A three-helix minibinder against nucleoside 2-deoxyribosyltransferase

An arginine near the C-terminus of nucleoside 2-deoxyribosyltransferase marks one end of this binding site, offering both a positive charge and a long stem to pack against. From there the surface runs past a methionine and a tryptophan to a proline-rich loop. Every structure and every statement about binding here comes from computation, not measurement.

Target sequence: MKIFIAGSMSFALEIIKTRKDLEDMGFEADYAPDTHDCFEKPHLKLNEDMDHCERTDIMKSCMDIQENCDAILLLNHPKDGTHGYIGSHSLIELGLAYYLKQKIFLLYPPPPKETARYWVEVMHMKPIILNGDISKIKERLKV

Starting binder: GLNITEEEIAQMTLDELQDEPHDQIMKLYDELSDEIAANSGKLTKEEKVAMYLKFWADSNKEVDEKVAELFKHLEQQ

Modelled complex:
């Protein structure tokens, strides 16, 4: 069972730590190929740099990694005053997970319906909301 | 709360149990959202967020309890 870890590169440290936590639970886990670079070089904002994204073909690379997973875990930590933050890249990854019939986990609830234009689409995908407790994944992925 | 009986749970897979309450939860969410909108002038942004977070915590606790009932049934087989 392999889990794709998604989230803003603002949470690159949390993504890297979560990989270890999932591996300790017995899962394989992957994330975007440039996550370590974004963590080590945050002043460069590599995930927002068009030249960097084009040179590394980040969209194709992320999708290739995600396609080989069985589930997605979106680390929607608070960001910029928004609880349950979901960025545009994360929305694309959720849509791909839904199309691939992957299990969809949100670490936290999404922002309120009145503040998030994507709320209906995200909730239509029937995500499992963990309320901060990734240990629930083990029971929710039992066959 | 969720309207799923012990007899219904006994006939479900885990995936079905995760999907079954979705429409019920969305209906309850819309009721909460309407209540928050009706009281919007009395509530701060932080209070509204706390009400939504409590809703999700309560909903997930109830789903967790139903999942535990499913596994208890499976152990008895």
């Amino acid at each position: 069972m392999k889990i794709f870890i998604a989230g803003s590169m603002s949470f690159a440290l949390e993504i890297i730590k979560t990989r270890k936590d999932l591996e300790d639970m017995g899962f394989e886990a992957d994330y975007a190929p440039d996550t370590h670079d974004c963590f080590e070089k945050p002043h460069l904002k590599l995930n927002e740099d068009m030249d960097h994204c084009e040179r590394t073909d980040i969209m194709k690379s992320c999708m290739d990694i995600q396609e080989n997973c069985d589930a997605i875990l979106l680390l929607n930590h608070p960001k910029d005053g928004t609880h349950g933050y979901i960025g545009s890249h994360s929305l694309i990854e959720l849509g791909l997970a839904y199309y691939l019939k992957q299990k969809i986990f949100l670490l936290y609830p999404p922002p309120p319906k009145e503040t998030a234009r994507y709320w209906v689409e995200v909730m239509h995908m029937k995500p499992i909301i963990l309320n901060g407790d990734i240990s629930k994944i083990k029971e929710r992925l039992k066959v | 709360g969720l309207n799923i009986t012990e007899e219904e749970i006994a006939q479900m897979t885990l995936d079905e149990l995760q999907d079954e309450p979705h429409d019920q939860i969305m209906k309850l969410y819309d009721e909460l959202s309407d209540e928050i909108a009706a009281n919007s002038g009395k509530l701060t942004k932080e209070e509204k967020v706390a009400m939504y977070l409590k809703f999700w915590a309560d909903s997930n606790k109830e789903v967790d309890e139903k999942v535990a009932e499913l596994f208890k049934h499976l152990e008895q087989q």

The binder met the target with its second and third helices. A script chose substitutions in the binder, and each candidate was built on, and compared with, the best design so far.

The first candidate was M26I+L43D. Met26, in the second helix, lay against the target's Trp119 and Met123, while Leu43 sat in a loop without lasting contact. The pair was predicted to be harmful. Ile26 kept only Met123, and binder Tyr52 lost target Glu114. A shorter, branched side chain may reach the tryptophan poorly, though Asp43 could share the blame.

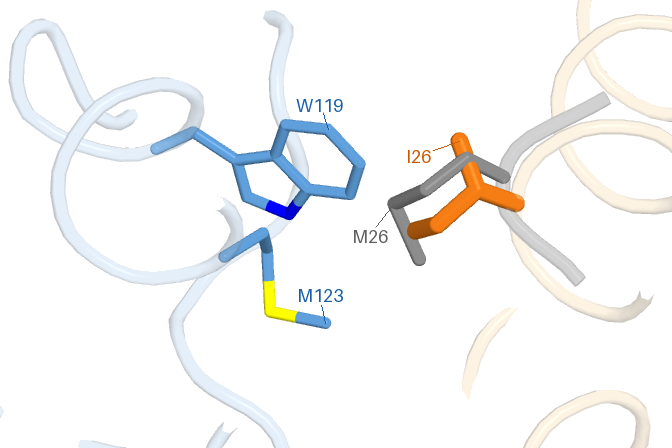
M26I beside Trp119 and Met123, with the old side chain gray, the new one orange and target residues blue. Only one of the repeated predictions is pictured each time, with dashes for its possible hydrogen bonds; the discussion ignores those that don't recur across predictions.

In D19S+V49F, Asp19 had only grazed the target's Lys126, and Val49, in the third helix, had rested on its His83. Predicted affinity was about level, and neither substitution was kept. Ser19 and Phe49 had the same partners as before, suggesting room for a larger hydrophobic group beside the histidine.

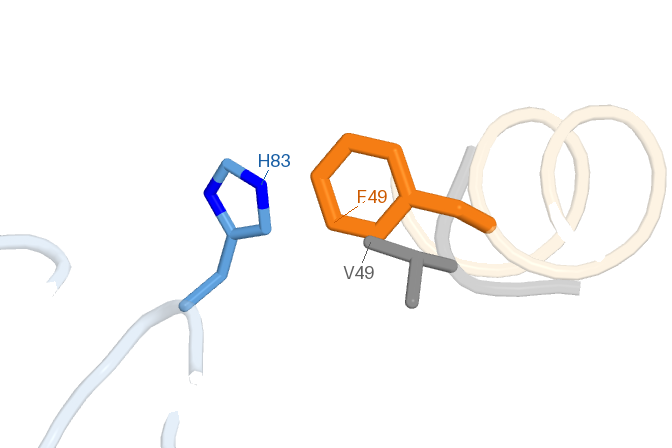
V49F next to target His83.

N60Q+F71H altered the third helix, where Asn60 hydrogen-bonded to the backbone of target Ile129 and touched Asn131, and Phe71 leaned on target Lys142. This candidate was superior by the score and became the best design so far. Gln60 packed against Ile129, while His71 hydrogen-bonded to both backbone and side chain of target Glu139. Binder Val67 also reached target Arg140. A polar ring plausibly suits this charged edge, but neither substitution was tested alone.

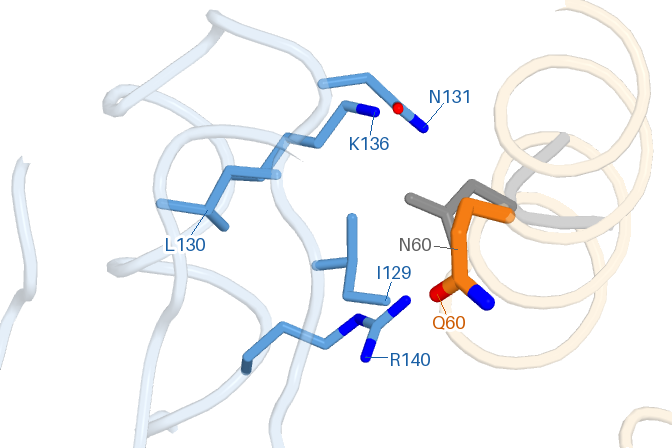
N60Q among target Ile129, Asn131, Lys136 and Arg140.

Next came L14G+Q18E+Y29F+W56Y. Leu14 and Gln18 lay on the target's Arg140, with Gln18 bonding to its backbone. Tyr29 touched target Trp119 and Lys113, bonding to the lysine's backbone, and Trp56 covered target Pro109, Met123 and Ile129. The predicted loss was large. No reliable pose emerged, so the cause is uncertain, although the changes removed both hydrophobic bulk and hydrogen-bond donors.

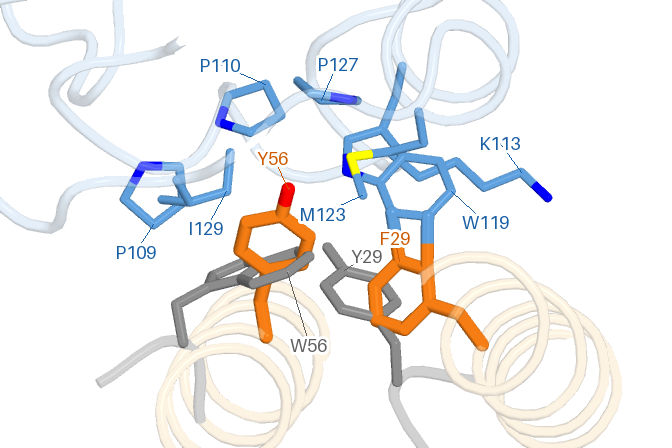
W56Y and Y29F with target Pro109, Lys113, Trp119, Met123 and Ile129.

L14W+Y52K replaced the leucine on target Arg140 and a tyrosine that packed against target Pro112 and hydrogen-bonded to Glu114. Predicted affinity fell steeply. Again the binder could not be placed with confidence. Tryptophan may have crowded its neighbors, or lysine may have been a poor substitute for a ring against proline.

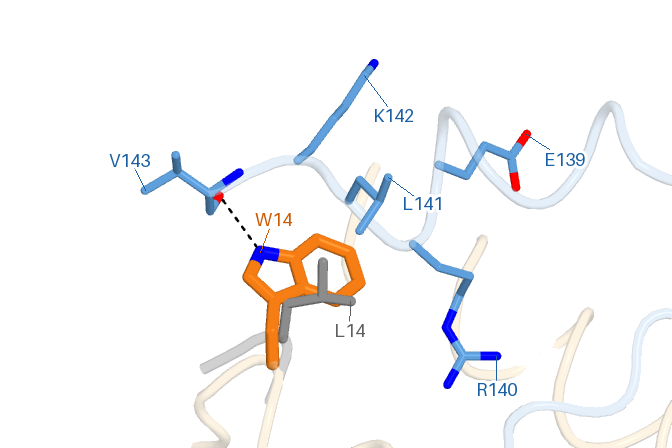
L14W near target Arg140, Leu141 and Lys142.

G1K+H22F+M26I+H71R changed the free N-terminal glycine, Met26 on the target's Trp119 and Met123, and His71 on its Glu139. It also replaced His22, which touched target Lys126 and bonded to the Met123 backbone. The result was far inferior by the score. Arg71 formed a salt bridge with Glu139, but Phe22 could only pack, and Ile26 hardly reached Trp119. The new charge pair apparently could not offset the losses in the second helix.

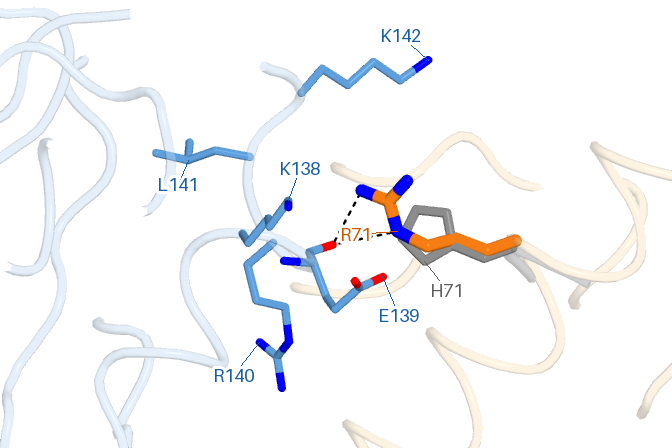
H71R beside target Glu139 and Arg140.

L28Q+E69K+L74Q involved three residues with no persistent target contact. It was predicted to be helpful, and all three were carried forward. The new side chains stayed off the target too, though binder Gln18 and Val63 gained contacts with target Arg140 and His22 lost its backbone bond. Replacing leucines with polar residues may have suited the binder's own surface, but the contacts do not really explain the gain.

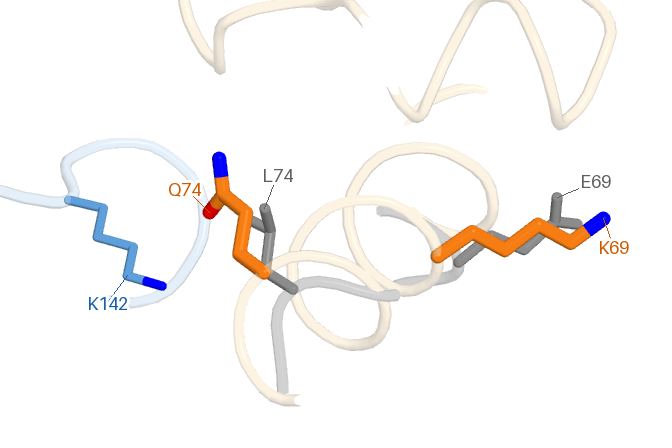
L74Q and E69K, shown with target Lys142.

In E6D+V49L+K61A, only Val49 had touched the target, at His83. The set was predicted to be harmless, but offered no advantage and was not adopted. Leu49 stayed on the histidine. Binder Tyr52 gained contacts along the target's prolines while losing its bond to Glu114, and polar links to target Lys113 disappeared, perhaps an even trade.

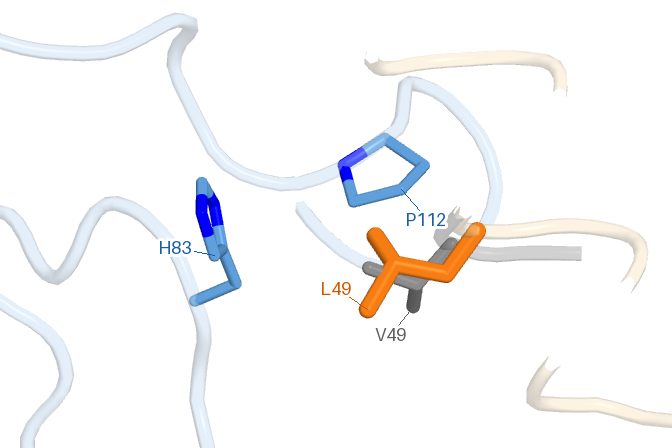
V49L with target His83 and Pro112.

Q18E+H22F+Y29F+Y52A changed four interface residues: Gln18 on the target's Arg140, His22 on its Lys126, Tyr29 on its Lys113 and Trp119, and Tyr52 on its Pro112 and Glu114. Predicted affinity fell sharply. Glu18 made salt bridges with target Lys103 and Arg140, and Phe22 packed on Met123 and Lys126, but Phe29 lost Lys113 and Ala52 made no lasting contact. Losing both tyrosines' hydrogen bonds, and one ring entirely, probably outweighed the added charge pairs.

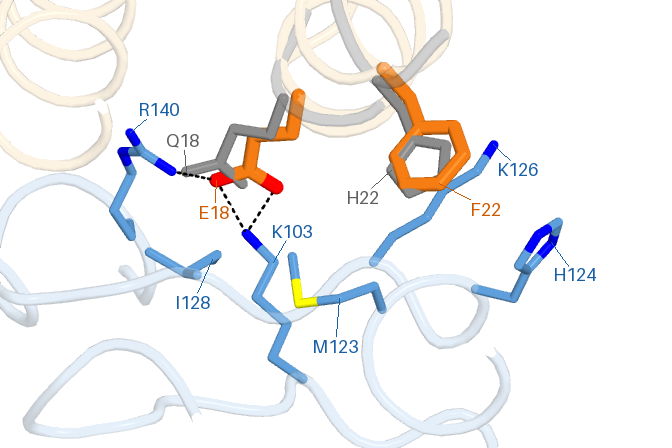
Q18E and H22F with target Lys103, Met123, Lys126 and Arg140.

Before K45L+L53F+Q60F, Lys45 brushed target Gly81, Leu53 lay on target Pro109, and Gln60 touched target Ile129 and by now hydrogen-bonded to Arg140. This candidate was predicted to be very harmful. The model settled on no trustworthy pose. Two new rings on either side of binder Trp56 may have been too bulky, but that is conjecture.

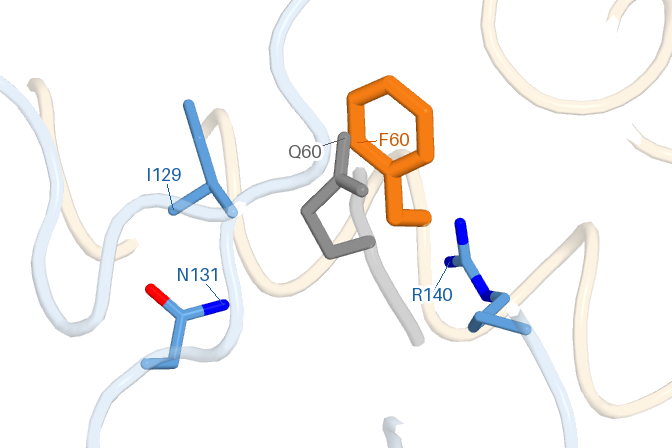
Q60F laid onto the earlier design's pose, near target Ile129, Asn131 and Arg140.

E6D+P21A+K45E+V49L combined two positions away from the target with Lys45, marginally at target Gly81, and Val49, on target His83. It brought a predicted gain and became the best design so far. Leu49 kept His83, and Glu45 made no steady contact. In the second helix, His22 regained the backbone of target Met123, and Asp23 formed a salt bridge with target Lys126. Removing a proline may have steadied that helix. Since E6D and V49L had already appeared in a neutral candidate, P21A or K45E seems the likelier cause, though neither was isolated.

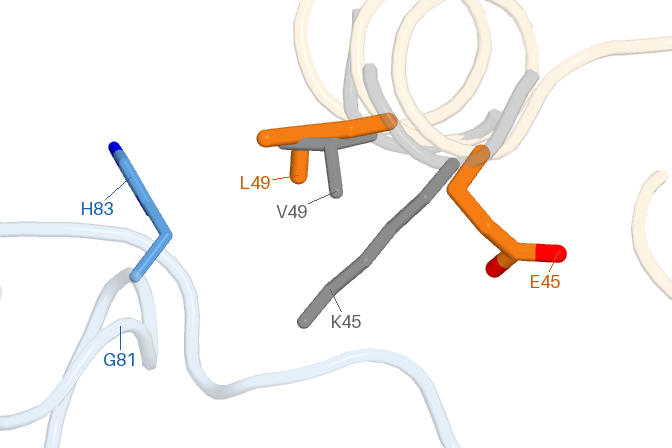
V49L and K45E near target Gly81 and His83.

D19N+Q60V replaced the aspartate now resting on target Lys126 and the glutamine bridging target Ile129 and Arg140. Predicted affinity hardly moved, so the best design so far stood. Asn19 only skimmed Lys126, and Val60 packed against target Ile129, Asn131 and Lys136. Compact packing apparently could stand in for the glutamine's hydrogen bond.

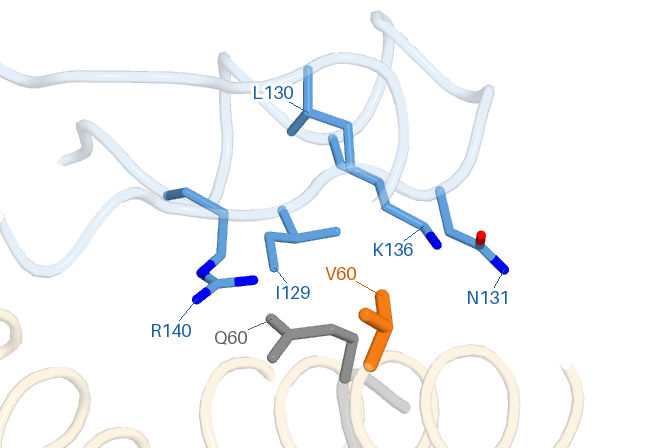
Q60V among target Ile129, Asn131, Lys136 and Arg140.

L14F+Q18V+W56T altered Leu14, which lay along target Arg140, Leu141 and Lys142, Gln18, which bonded to that arginine's backbone and side chain, and Trp56, which spanned target Pro109, Met123 and Ile129. A large predicted loss followed. Phe14 kept only Arg140, Val18 left the target, and Thr56 kept only Pro109. The two short side chains probably could not bridge the distances their predecessors had covered.

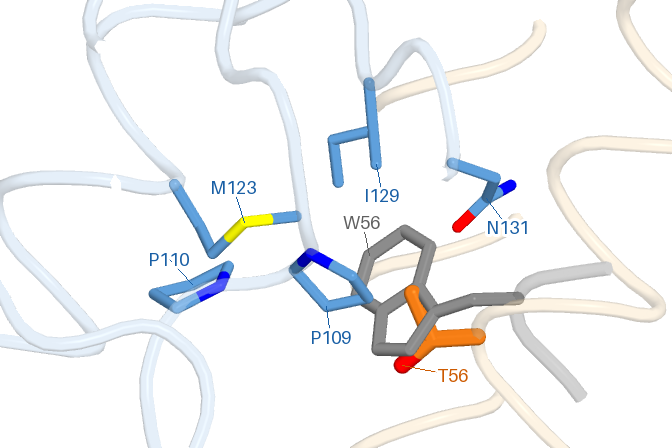
W56T facing target Pro109, Met123 and Ile129.

L14V+M26F+D30S+Y52W changed the same leucine, Met26 on the target's Trp119 and Met123, Asp30 in a salt bridge with its Lys113, and Tyr52 on its Pro112 and Glu114. It was inferior by the score. Val14 held only Arg140, Phe26 held only Trp119, and Ser30 lost the salt bridge. Trp52 spread over target His83 and the prolines but gave up Glu114. Broader aromatic contact seemingly did not repay those losses.

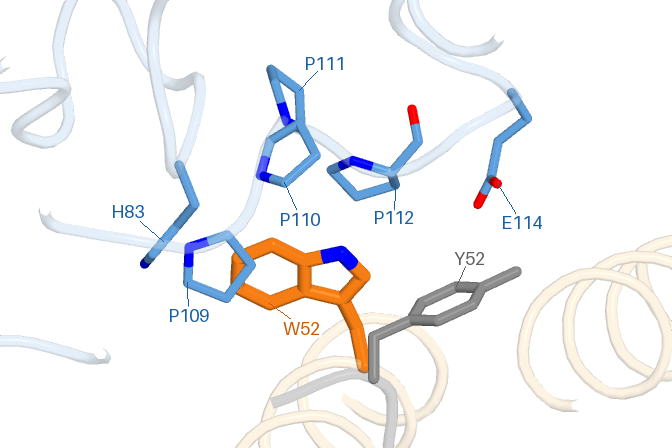
Y52W against target His83, Pro109, Pro111, Pro112 and Glu114.

In Q18Y+D23Y+L49S, the outgoing residues were the glutamine bonded to target Arg140, the aspartate paired with target Lys126 and the leucine on target His83. Predicted affinity fell a long way. Tyr18 packed on the arginine without hydrogen bonds, Tyr23 had no steady partner, and Ser49 scarcely met the histidine. Weakening three separate patches at once probably accounts for it.

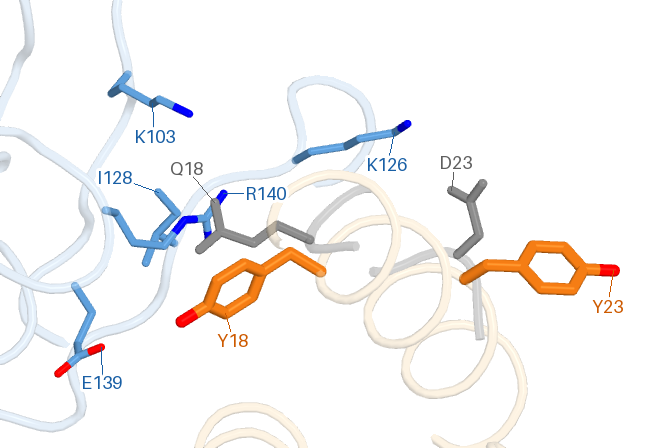
Q18Y and D23Y with target Lys126 and Arg140.

H22E+Y29M+Y52V replaced three rings: His22 on the target's Met123 and Lys126, Tyr29 on its Lys113 and Trp119, and Tyr52 on its Pro112 and Glu114. The combination was predicted to be severely harmful. Glu22 retained only Lys126, Met29 only Trp119, and Val52 nothing steady. Each old ring had both packed and hydrogen-bonded, a double role the replacements appeared unable to fill.

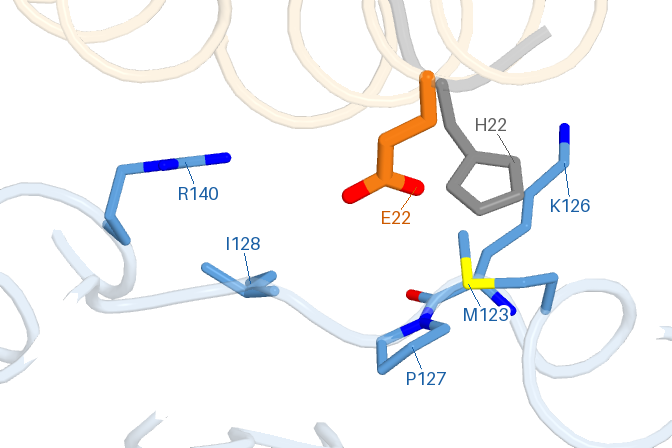
H22E near target Met123 and Lys126.

The best design overall carried N60Q+F71H, L28Q+E69K+L74Q and E6D+P21A+K45E+V49L. It was far superior to the start by the score, with a confidently predicted interface.

Final binder: GLNITDEEIAQMTLDELQDEAHDQIMKQYDELSDEIAANSGKLTEEEKLAMYLKFWADSQKEVDEKVAKLHKHQEQQ

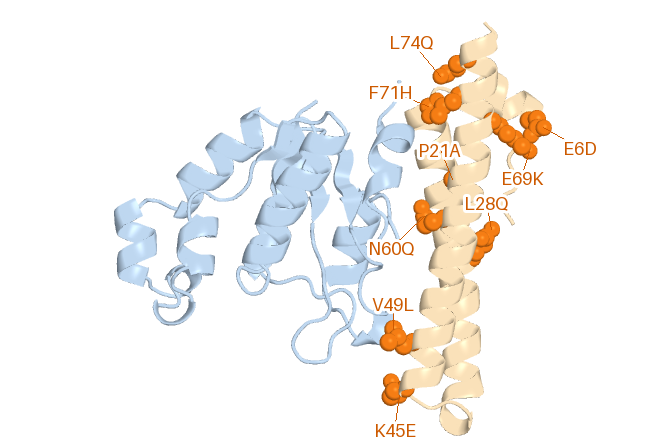
The whole final complex, with the target pale blue, the binder pale orange and side chains that differ from the start as orange spheres.

The predictions favor a hydrophobic center, with binder Trp56 over the target's Pro109, Met123 and Ile129, and flexible Met26 reaching both Trp119 and Met123. Around it they favor rings that also hydrogen-bond: binder His22 to the target's Met123 backbone, Tyr29 to its Lys113 backbone, Tyr52 to its Glu114, and His71 to its Glu139. Target Arg140 appears best enclosed by binder Leu14, Gln18, Val63, Asp64 and Val67, while binder aspartates 15, 23 and 30 pair with target lysines 103, 126 and 113.

Binder position 49 accepted valine, leucine or phenylalanine, and position 60 did well with glutamine or valine. The predictions argue against shrinking Trp56 or Tyr52, replacing Leu14, Gln18 or Met26, or trading ring hydrogen bonds for new salt bridges. Because substitutions always came in groups, these preferences are inferences about individual positions.